A methionine at the end of a helix offers a hydrophobic foothold in an otherwise largely polar, glutamate-rich site on the target, periplasmic divalent cation tolerance protein. The binder is a 66-residue minibinder that meets this site with two helices.

Target sequence: MDSIVLVYTTFSNLEEARAISEELLNKKLIICVNIFPKVNSLYLWKGEIHNSYEIVTIMKSRSDQVDGIIKKIEAMHSYDQPAVIVIPIEKTNKSFTNWVNNVLI

Starting binder sequence: SLLDELQTIADTLVDKVIEGKQLIKENNGLGADEIRAIRRDAHIAILKVRKLQRKVQAAIDAENNQ

Predicted complex (target, then binder):
Amino acid sequence: MDSIVLVYTTFSNLEEARAISEELLNKKLIICVNIFPKVNSLYLWKGEIHNSYEIVTIMKSRSDQVDGIIKKIEAMHSYDQPAVIVIPIEKTNKSFTNWVNNVLI
Amino acid sequence: SLLDELQTIADTLVDKVIEGKQLIKENNGLGADEIRAIRRDAHIAILKVRKLQRKVQAAIDAENNQ
């Protein structure tokens, strides 16, 4: 039985975030995405704290789609090595599970 | 059909985005800034094609509801 997952990744610009998200939706690799524009990213680089703005996406899908999602994001992404993080979901309400399984036949 | 042709165009643009990343790697970064700019334009073009697909589908749906 395949579980529901969240897929987290970030982009440097909104056009890329939308284009990649719409491609994933078009190919039925994900069922929906939340796009959070203009997120402050704080990170360590060469021993110092750096700040930039990024676009955050949280995608929802099923575990059997994960390999395809990662492959497509890595291939289309402007970053050479994007972080694509899969978060398994312990539990969801039944109507949401039904919707995911109806979309991702 | 027009929808099928638009899908082919979008798929082709996606393929070029993917090929451009490999081209940067194959050329040891030579011409990378130009290729990255082209890839950014390709993402924008994909969005425009998706918008056209939605407009065409909406027109078809409206005609079928008459």

The binder's first helix lies against target Met76 and reaches Asn26 and Lys27, while its second runs along the target helix bearing Glu15, Ala19 and Glu22. Each design makes one substitution in the running best, which is initially the starting binder. Nothing was assayed: all structures and effects on binding are computed.

## Design 1: L47R

Judged against the running best, L47R is predicted to confer greatly diminished binding. Leu47, on the binder's second helix, rests against target Glu15, Arg18, Ala19 and Glu22. The arginine variant cannot be placed reliably on the target. Despite the nearby glutamates, a long, charged side chain may fit poorly over Ala19 and beside Arg18.

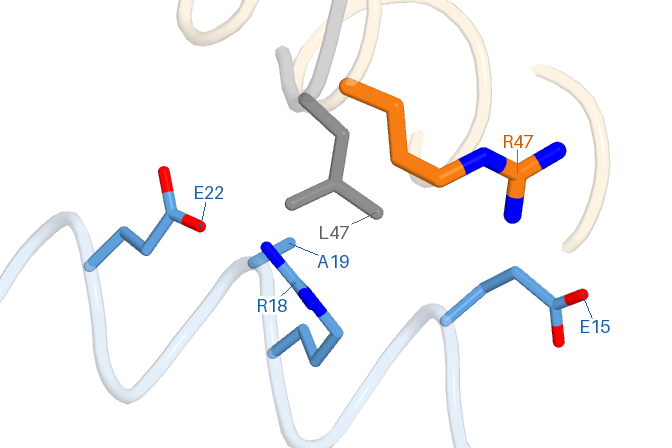
L47R laid onto the earlier pose, with the old side chain in gray, the new one in orange, and target Glu15, Arg18, Ala19 and Glu22 in blue. Each close-up shows one of several predicted models, with close polar atoms joined by dashes; a bond that most other predictions lack is treated as absent in the text.

## Design 2: Q7V

With Q7V, predicted affinity for the target worsens sharply. Gln7, on the binder's first helix, hydrogen-bonds to target Asn26, and the valine variant has no dependable bound structure. Valine cannot make that bond and is less favorable in a helix, and either could contribute.

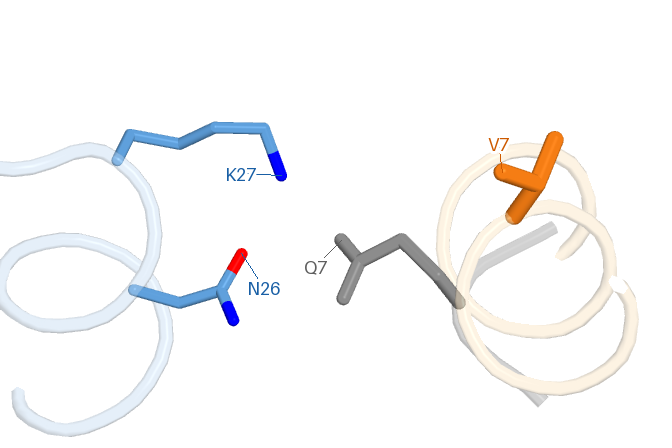
Q7V superimposed on the earlier pose, near target Asn26 and Lys27.

## Design 3: Q7E

Versus the running best, Q7E is expected to bind far worse. The binding mode again becomes uncertain. Glutamate keeps the shape of glutamine but cannot donate a hydrogen bond, and it adds negative charge near an acidic surface. Together with Q7V, this suggests that target Asn26 is best met by a neutral amide.

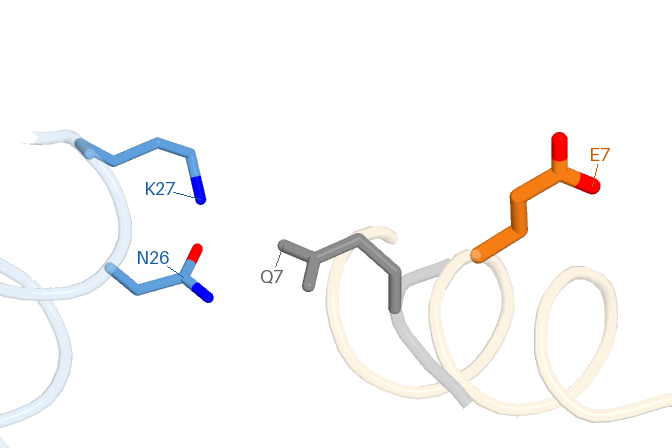
Q7E overlaid on the earlier pose, with target Asn26 and Lys27.

## Design 4: H43M

H43M confers much weaker modelled binding than the running best. His43, on the binder's second helix, sits against target Glu16, Ala19 and Ile20 and hydrogen-bonds to the backbone of Met76. No convincing complex emerges with methionine, which plausibly lacks both the rigid ring and the hydrogen-bond donor used here.

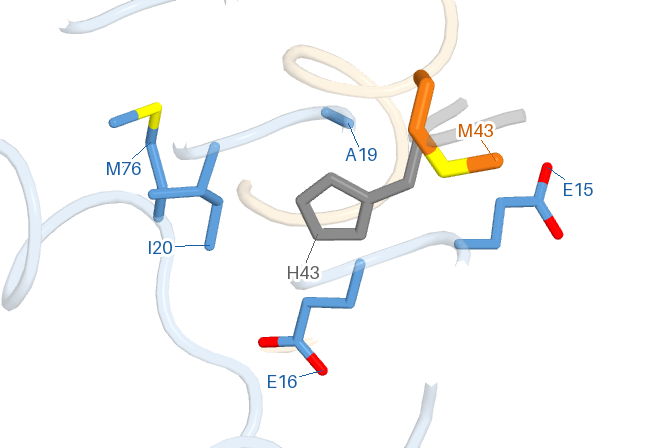
H43M among target Glu15, Glu16, Ala19, Ile20 and Met76.

## Design 5: H43Y

The next substitution is H43Y, and predicted affinity improves. Tyrosine retains the histidine's contacts, including the bond to the target Met76 backbone, and adds packing against Glu15 and a hydrogen bond to Glu16. A larger ring with a polar tip appears to fill the space more fully while still satisfying its polar groups. H43Y is carried forward.

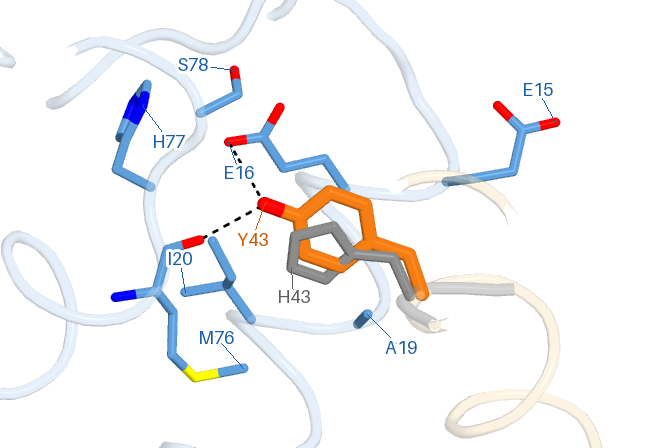
H43Y with target Glu15, Glu16, Ala19, Ile20 and Met76.

## Design 6: L47F

Versus the running best, which now carries Tyr43, L47F is predicted to bind worse. Phenylalanine keeps the leucine's contacts with target Arg18 and Glu22 but loses Glu15 and Ala19. Binder Arg40 gains packing against Glu15, evidently without making up the difference. The ring may be too broad to settle against Ala19.

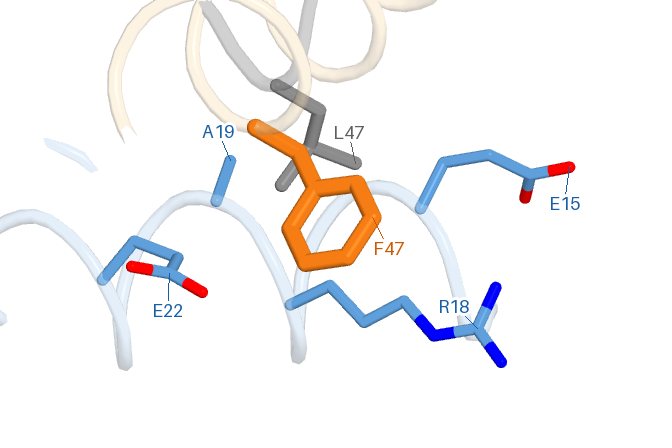
L47F facing target Glu15, Arg18, Ala19 and Glu22.

## Design 7: Q53L

Judged against the running best, Q53L confers a large loss of predicted binding. Gln53, on the binder's second helix, only grazes target Asn26, yet the leucine variant yields no trustworthy pose. The contacts do not explain so large an effect.

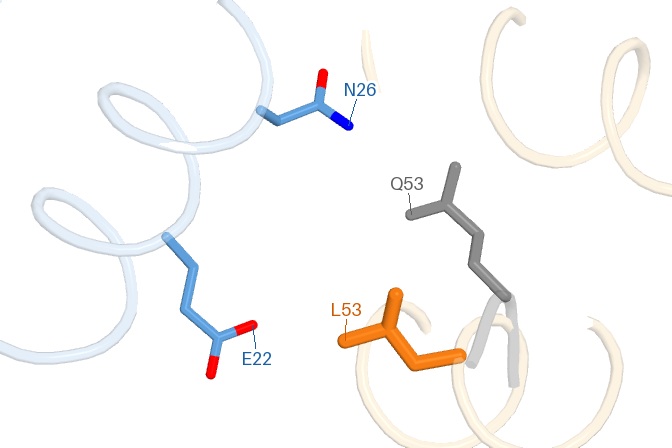
Q53L laid onto the earlier pose, near target Glu22 and Asn26.

## Design 8: I18V

With I18V, computed affinity worsens greatly. Ile18, on the binder's first helix, leans on target Ala75 and Met76, and with valine the placement of the binder is unresolved. Valine is only one carbon smaller, which suggests that this hydrophobic contact depends on the full reach of isoleucine.

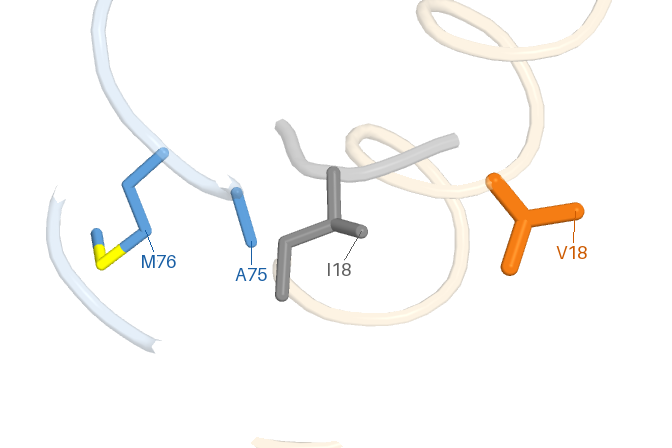
I18V superimposed on the earlier pose, beside target Ala75 and Met76.

## Design 9: R40V

Versus the running best, R40V is expected to bind about equally well. Arg40, on the binder's second helix, touches target Asn13 and forms a salt bridge with Glu15, whereas valine makes no persistent contact. Binder Arg39 also trades its backbone hydrogen bond with target Met76 for one with Ser78, against which it now packs. The salt bridge may be worth little, or this shift may offset its loss. The running best keeps Arg40.

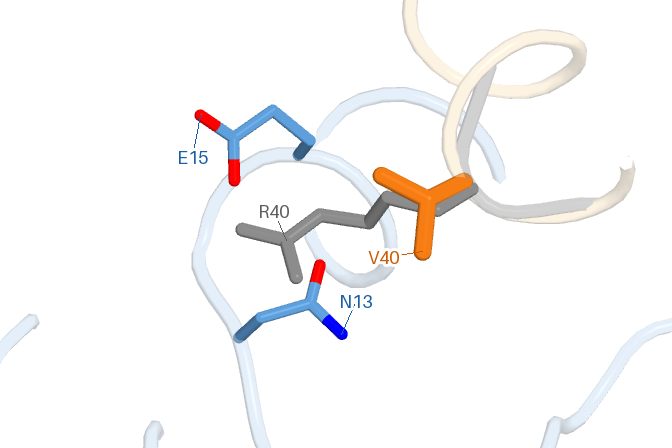
R40V opposite target Asn13 and Glu15.

## Design 10: R50D

R50D confers greatly diminished binding in the prediction. Arg50, on the binder's second helix, lies along target Glu22 and Asn26 and forms a salt bridge with Glu23, although it is also near the like-charged Lys27. Aspartate gives no reliable complex, probably because it shortens the side chain and sets a negative charge before two glutamates.

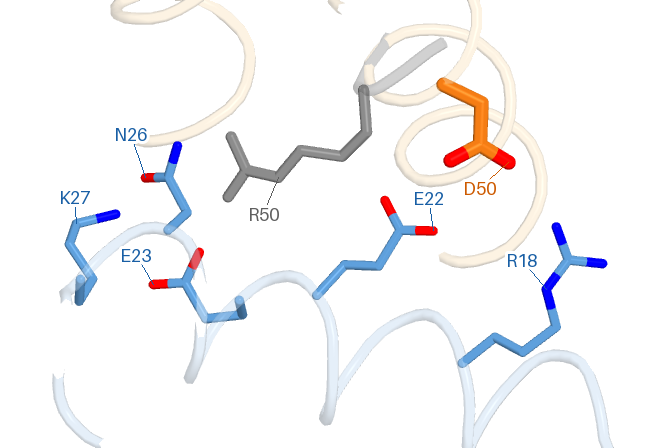
R50D overlaid on the earlier pose, with target Glu22, Glu23, Asn26 and Lys27.

## Design 11: R50Q

With R50Q, modelled affinity falls steeply. Glutamine still touches target Glu22 and forms a hydrogen bond to the Ala19 backbone, but the Glu23 salt bridge and Asn26 contact are gone. Binder Gln7 also loses its bond to target Asn26, and binder Leu47 its contact with Glu22. Arg50 thus seems to help seat neighboring parts of the interface.

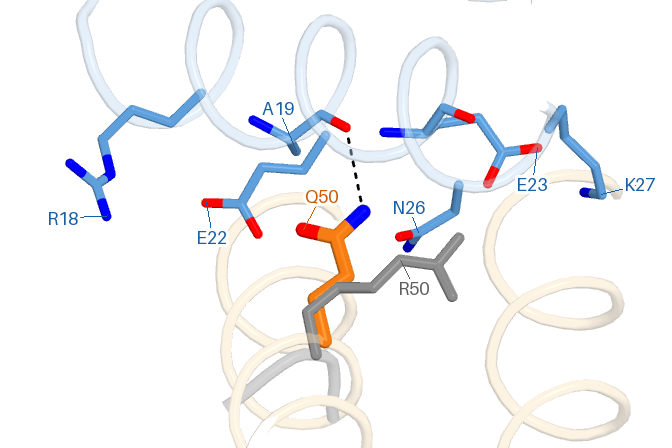
R50Q with target Ala19, Glu22, Glu23 and Asn26.

## Design 12: L47Y

Versus the running best, L47Y is predicted to bind worse. Like phenylalanine, tyrosine contacts only target Arg18 and Glu22, giving up Glu15 and Ala19, and its hydroxyl gains no hydrogen bond to the target. The shared pattern points to ring shape as the likely difficulty.

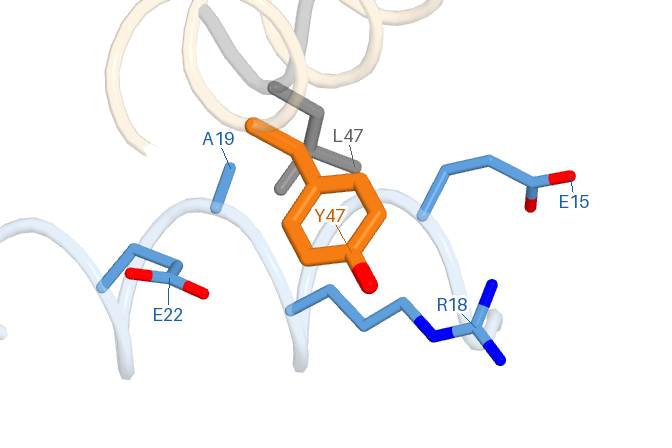
L47Y opposite target Glu15, Arg18, Ala19 and Glu22.

## Design 13: R40H

Judged against the running best, R40H confers improved predicted binding. Histidine gives up the salt bridge and packs against both target Asn13 and Glu15, while binder Tyr43 loses its contact with Glu15. Since valine left the outcome about unchanged, removing arginine is unlikely to be the whole explanation, and a compact polar ring probably suits this spot. R40H joins H43Y in the running best.

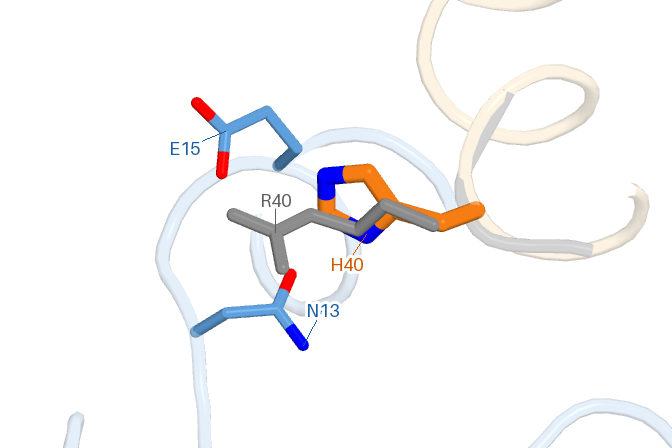
R40H beside target Asn13 and Glu15.

## Design 14: L47V

With L47V, predicted affinity is roughly maintained. Valine keeps target Arg18 and Ala19 but loses Glu15 and Glu22. Elsewhere, binder Tyr43 regains target Glu15 and binder Arg50 forms a hydrogen bond to Asn26, which may compensate. Leucine and valine both touch Ala19 and neither aromatic replacement does, so that contact may be what distinguishes them. Leu47 is retained.

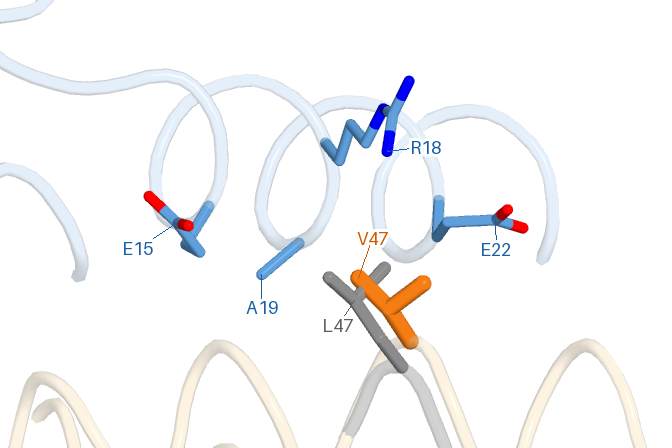
L47V with target Glu15, Arg18, Ala19 and Glu22.

## Design 15: R50K

Versus the running best, R50K is computed to bind far worse. Lysine preserves the positive charge but contacts only target Glu22, losing Asn26 and the salt bridge to Glu23. Taken with the aspartate and glutamine results, this implies that the position needs arginine's length and broad guanidinium group as well as its charge.

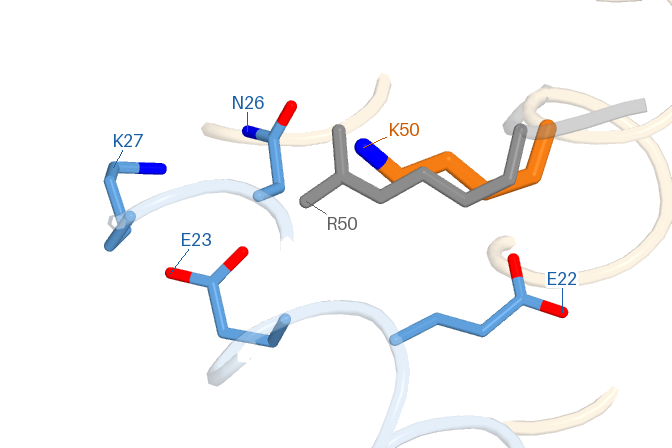
R50K near target Glu22, Glu23, Asn26 and Lys27.

## Design 16: I18E

I18E confers a large drop in predicted binding, and no credible pose is found. A carboxylate replaces the hydrocarbon that covered target Ala75 and Met76, where it would probably be shielded from water without a charged partner. With I18V, this suggests that both size and hydrophobicity matter at binder position 18.

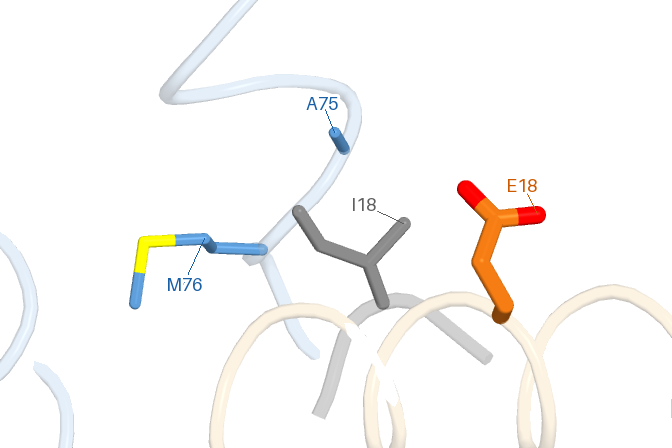
I18E laid onto the earlier pose, beside target Ala75 and Met76.

## Design 17: Y43F

With Y43F, expected affinity worsens sharply. Binder Tyr43 packs against target Glu16, Ala19 and Ile20 and hydrogen-bonds to Glu16 and the Met76 backbone. Phenylalanine lacks only the hydroxyl, yet the bound arrangement becomes uncertain. The comparison points to hydrogen bonding by that group as central to the position.

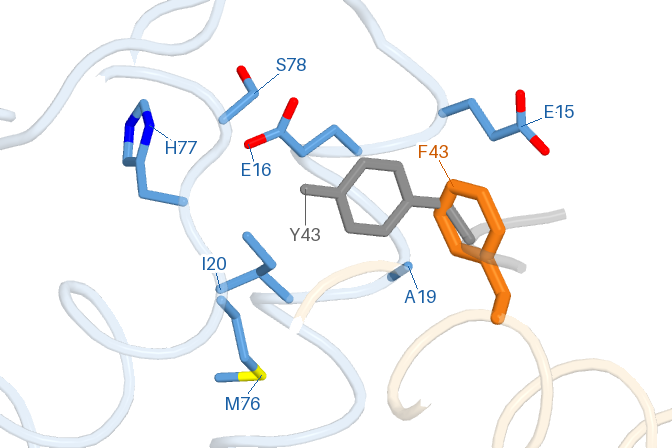
Y43F among target Glu16, Ala19, Ile20 and Met76.

## Design 18: Y43L

Versus the running best, Y43L is predicted to bind much worse. Leucine removes both the ring and the hydroxyl, and the variant has no well-defined place on the target. Methionine, phenylalanine and leucine all lack the side-chain donor that histidine and tyrosine can offer the target Met76 backbone, so hydrophobic bulk alone appears insufficient.

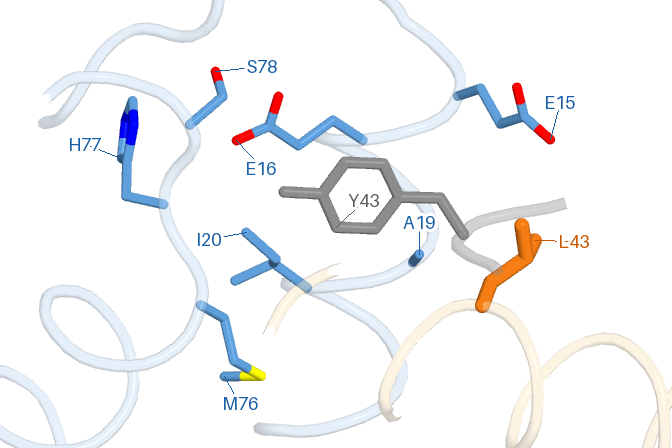
Y43L with target Glu16, Ala19, Ile20 and Met76.

## Design 19: R39M

Judged against the running best, R39M confers improved modelled binding. Arg39, on the binder's second helix, hydrogen-bonds to the target Met76 backbone, whereas methionine only brushes Met76, His77 and Ser78. Binder Arg36 now forms a hydrogen bond to the target Ser78 backbone and a salt bridge with Asp80, and binder Lys21 gains packing against His77. The benefit is probably indirect, with removal of one arginine allowing another to engage the loop. R39M is carried forward.

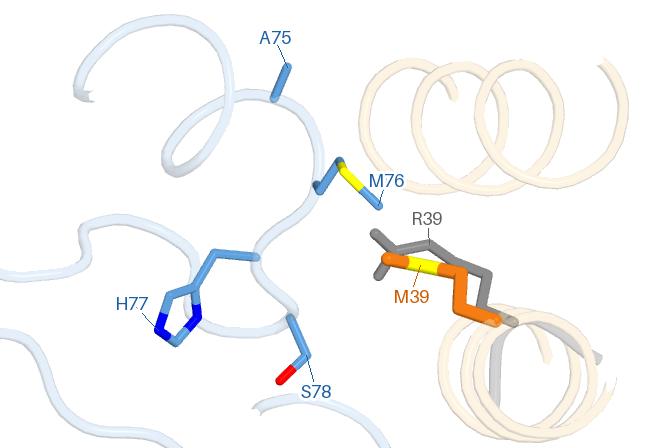
R39M beside target Ala75, Met76, His77 and Ser78.

## The final design

The best design overall combines H43Y, R40H and R39M. It is predicted to bind far better than the starting binder, and its interface is modelled with confidence.

Final binder sequence: SLLDELQTIADTLVDKVIEGKQLIKENNGLGADEIRAIMHDAYIAILKVRKLQRKVQAAIDAENNQ

In this complex, binder His40 hydrogen-bonds to target Asn13 and Glu15. Binder Tyr43 keeps its bond to the target Met76 backbone, but its Glu16 hydrogen bond and Ile20 contact no longer appear, suggesting that the backbone bond is its more constant anchor.

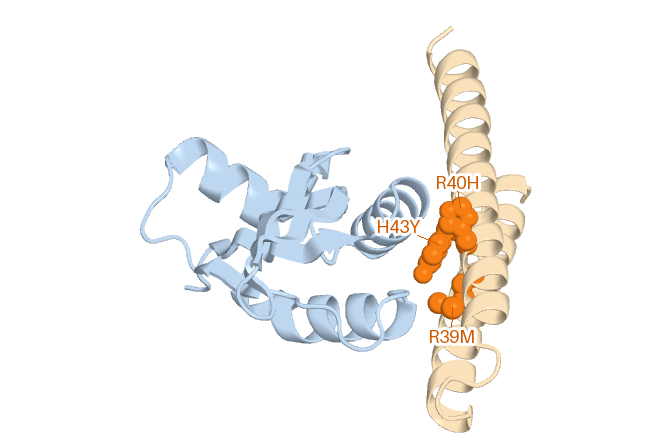
The whole final complex, with the target in pale blue, the binder in pale orange and the side chains that differ from the start as orange spheres.

## What the target wants from a binder

The predictions favor a binder that engages target Met76 in two ways: hydrophobic cover, including a full-sized isoleucine at binder position 18, and a hydrogen bond to its backbone from a polar ring at position 43, where tyrosine outperforms histidine. They also favor arginine at binder position 50 to span target Glu22, Glu23 and Asn26, glutamine at 7 to meet Asn26, and leucine or valine at 47 over Ala19.

Histidine is preferred at binder position 40, against target Asn13 and Glu15, and methionine at 39, with binder Arg36 reaching the target loop at Ser78 and Asp80. Binder Gln53 is best retained, although the reason is unclear.

The predictions disfavor side chains without a donor at binder position 43, aromatic rings or arginine at 47, shorter or acidic residues at 7 and 18, and every replacement tried at 50, including lysine. Although the site is acidic, positive charge appears to help only where the side chain's reach and shape also fit.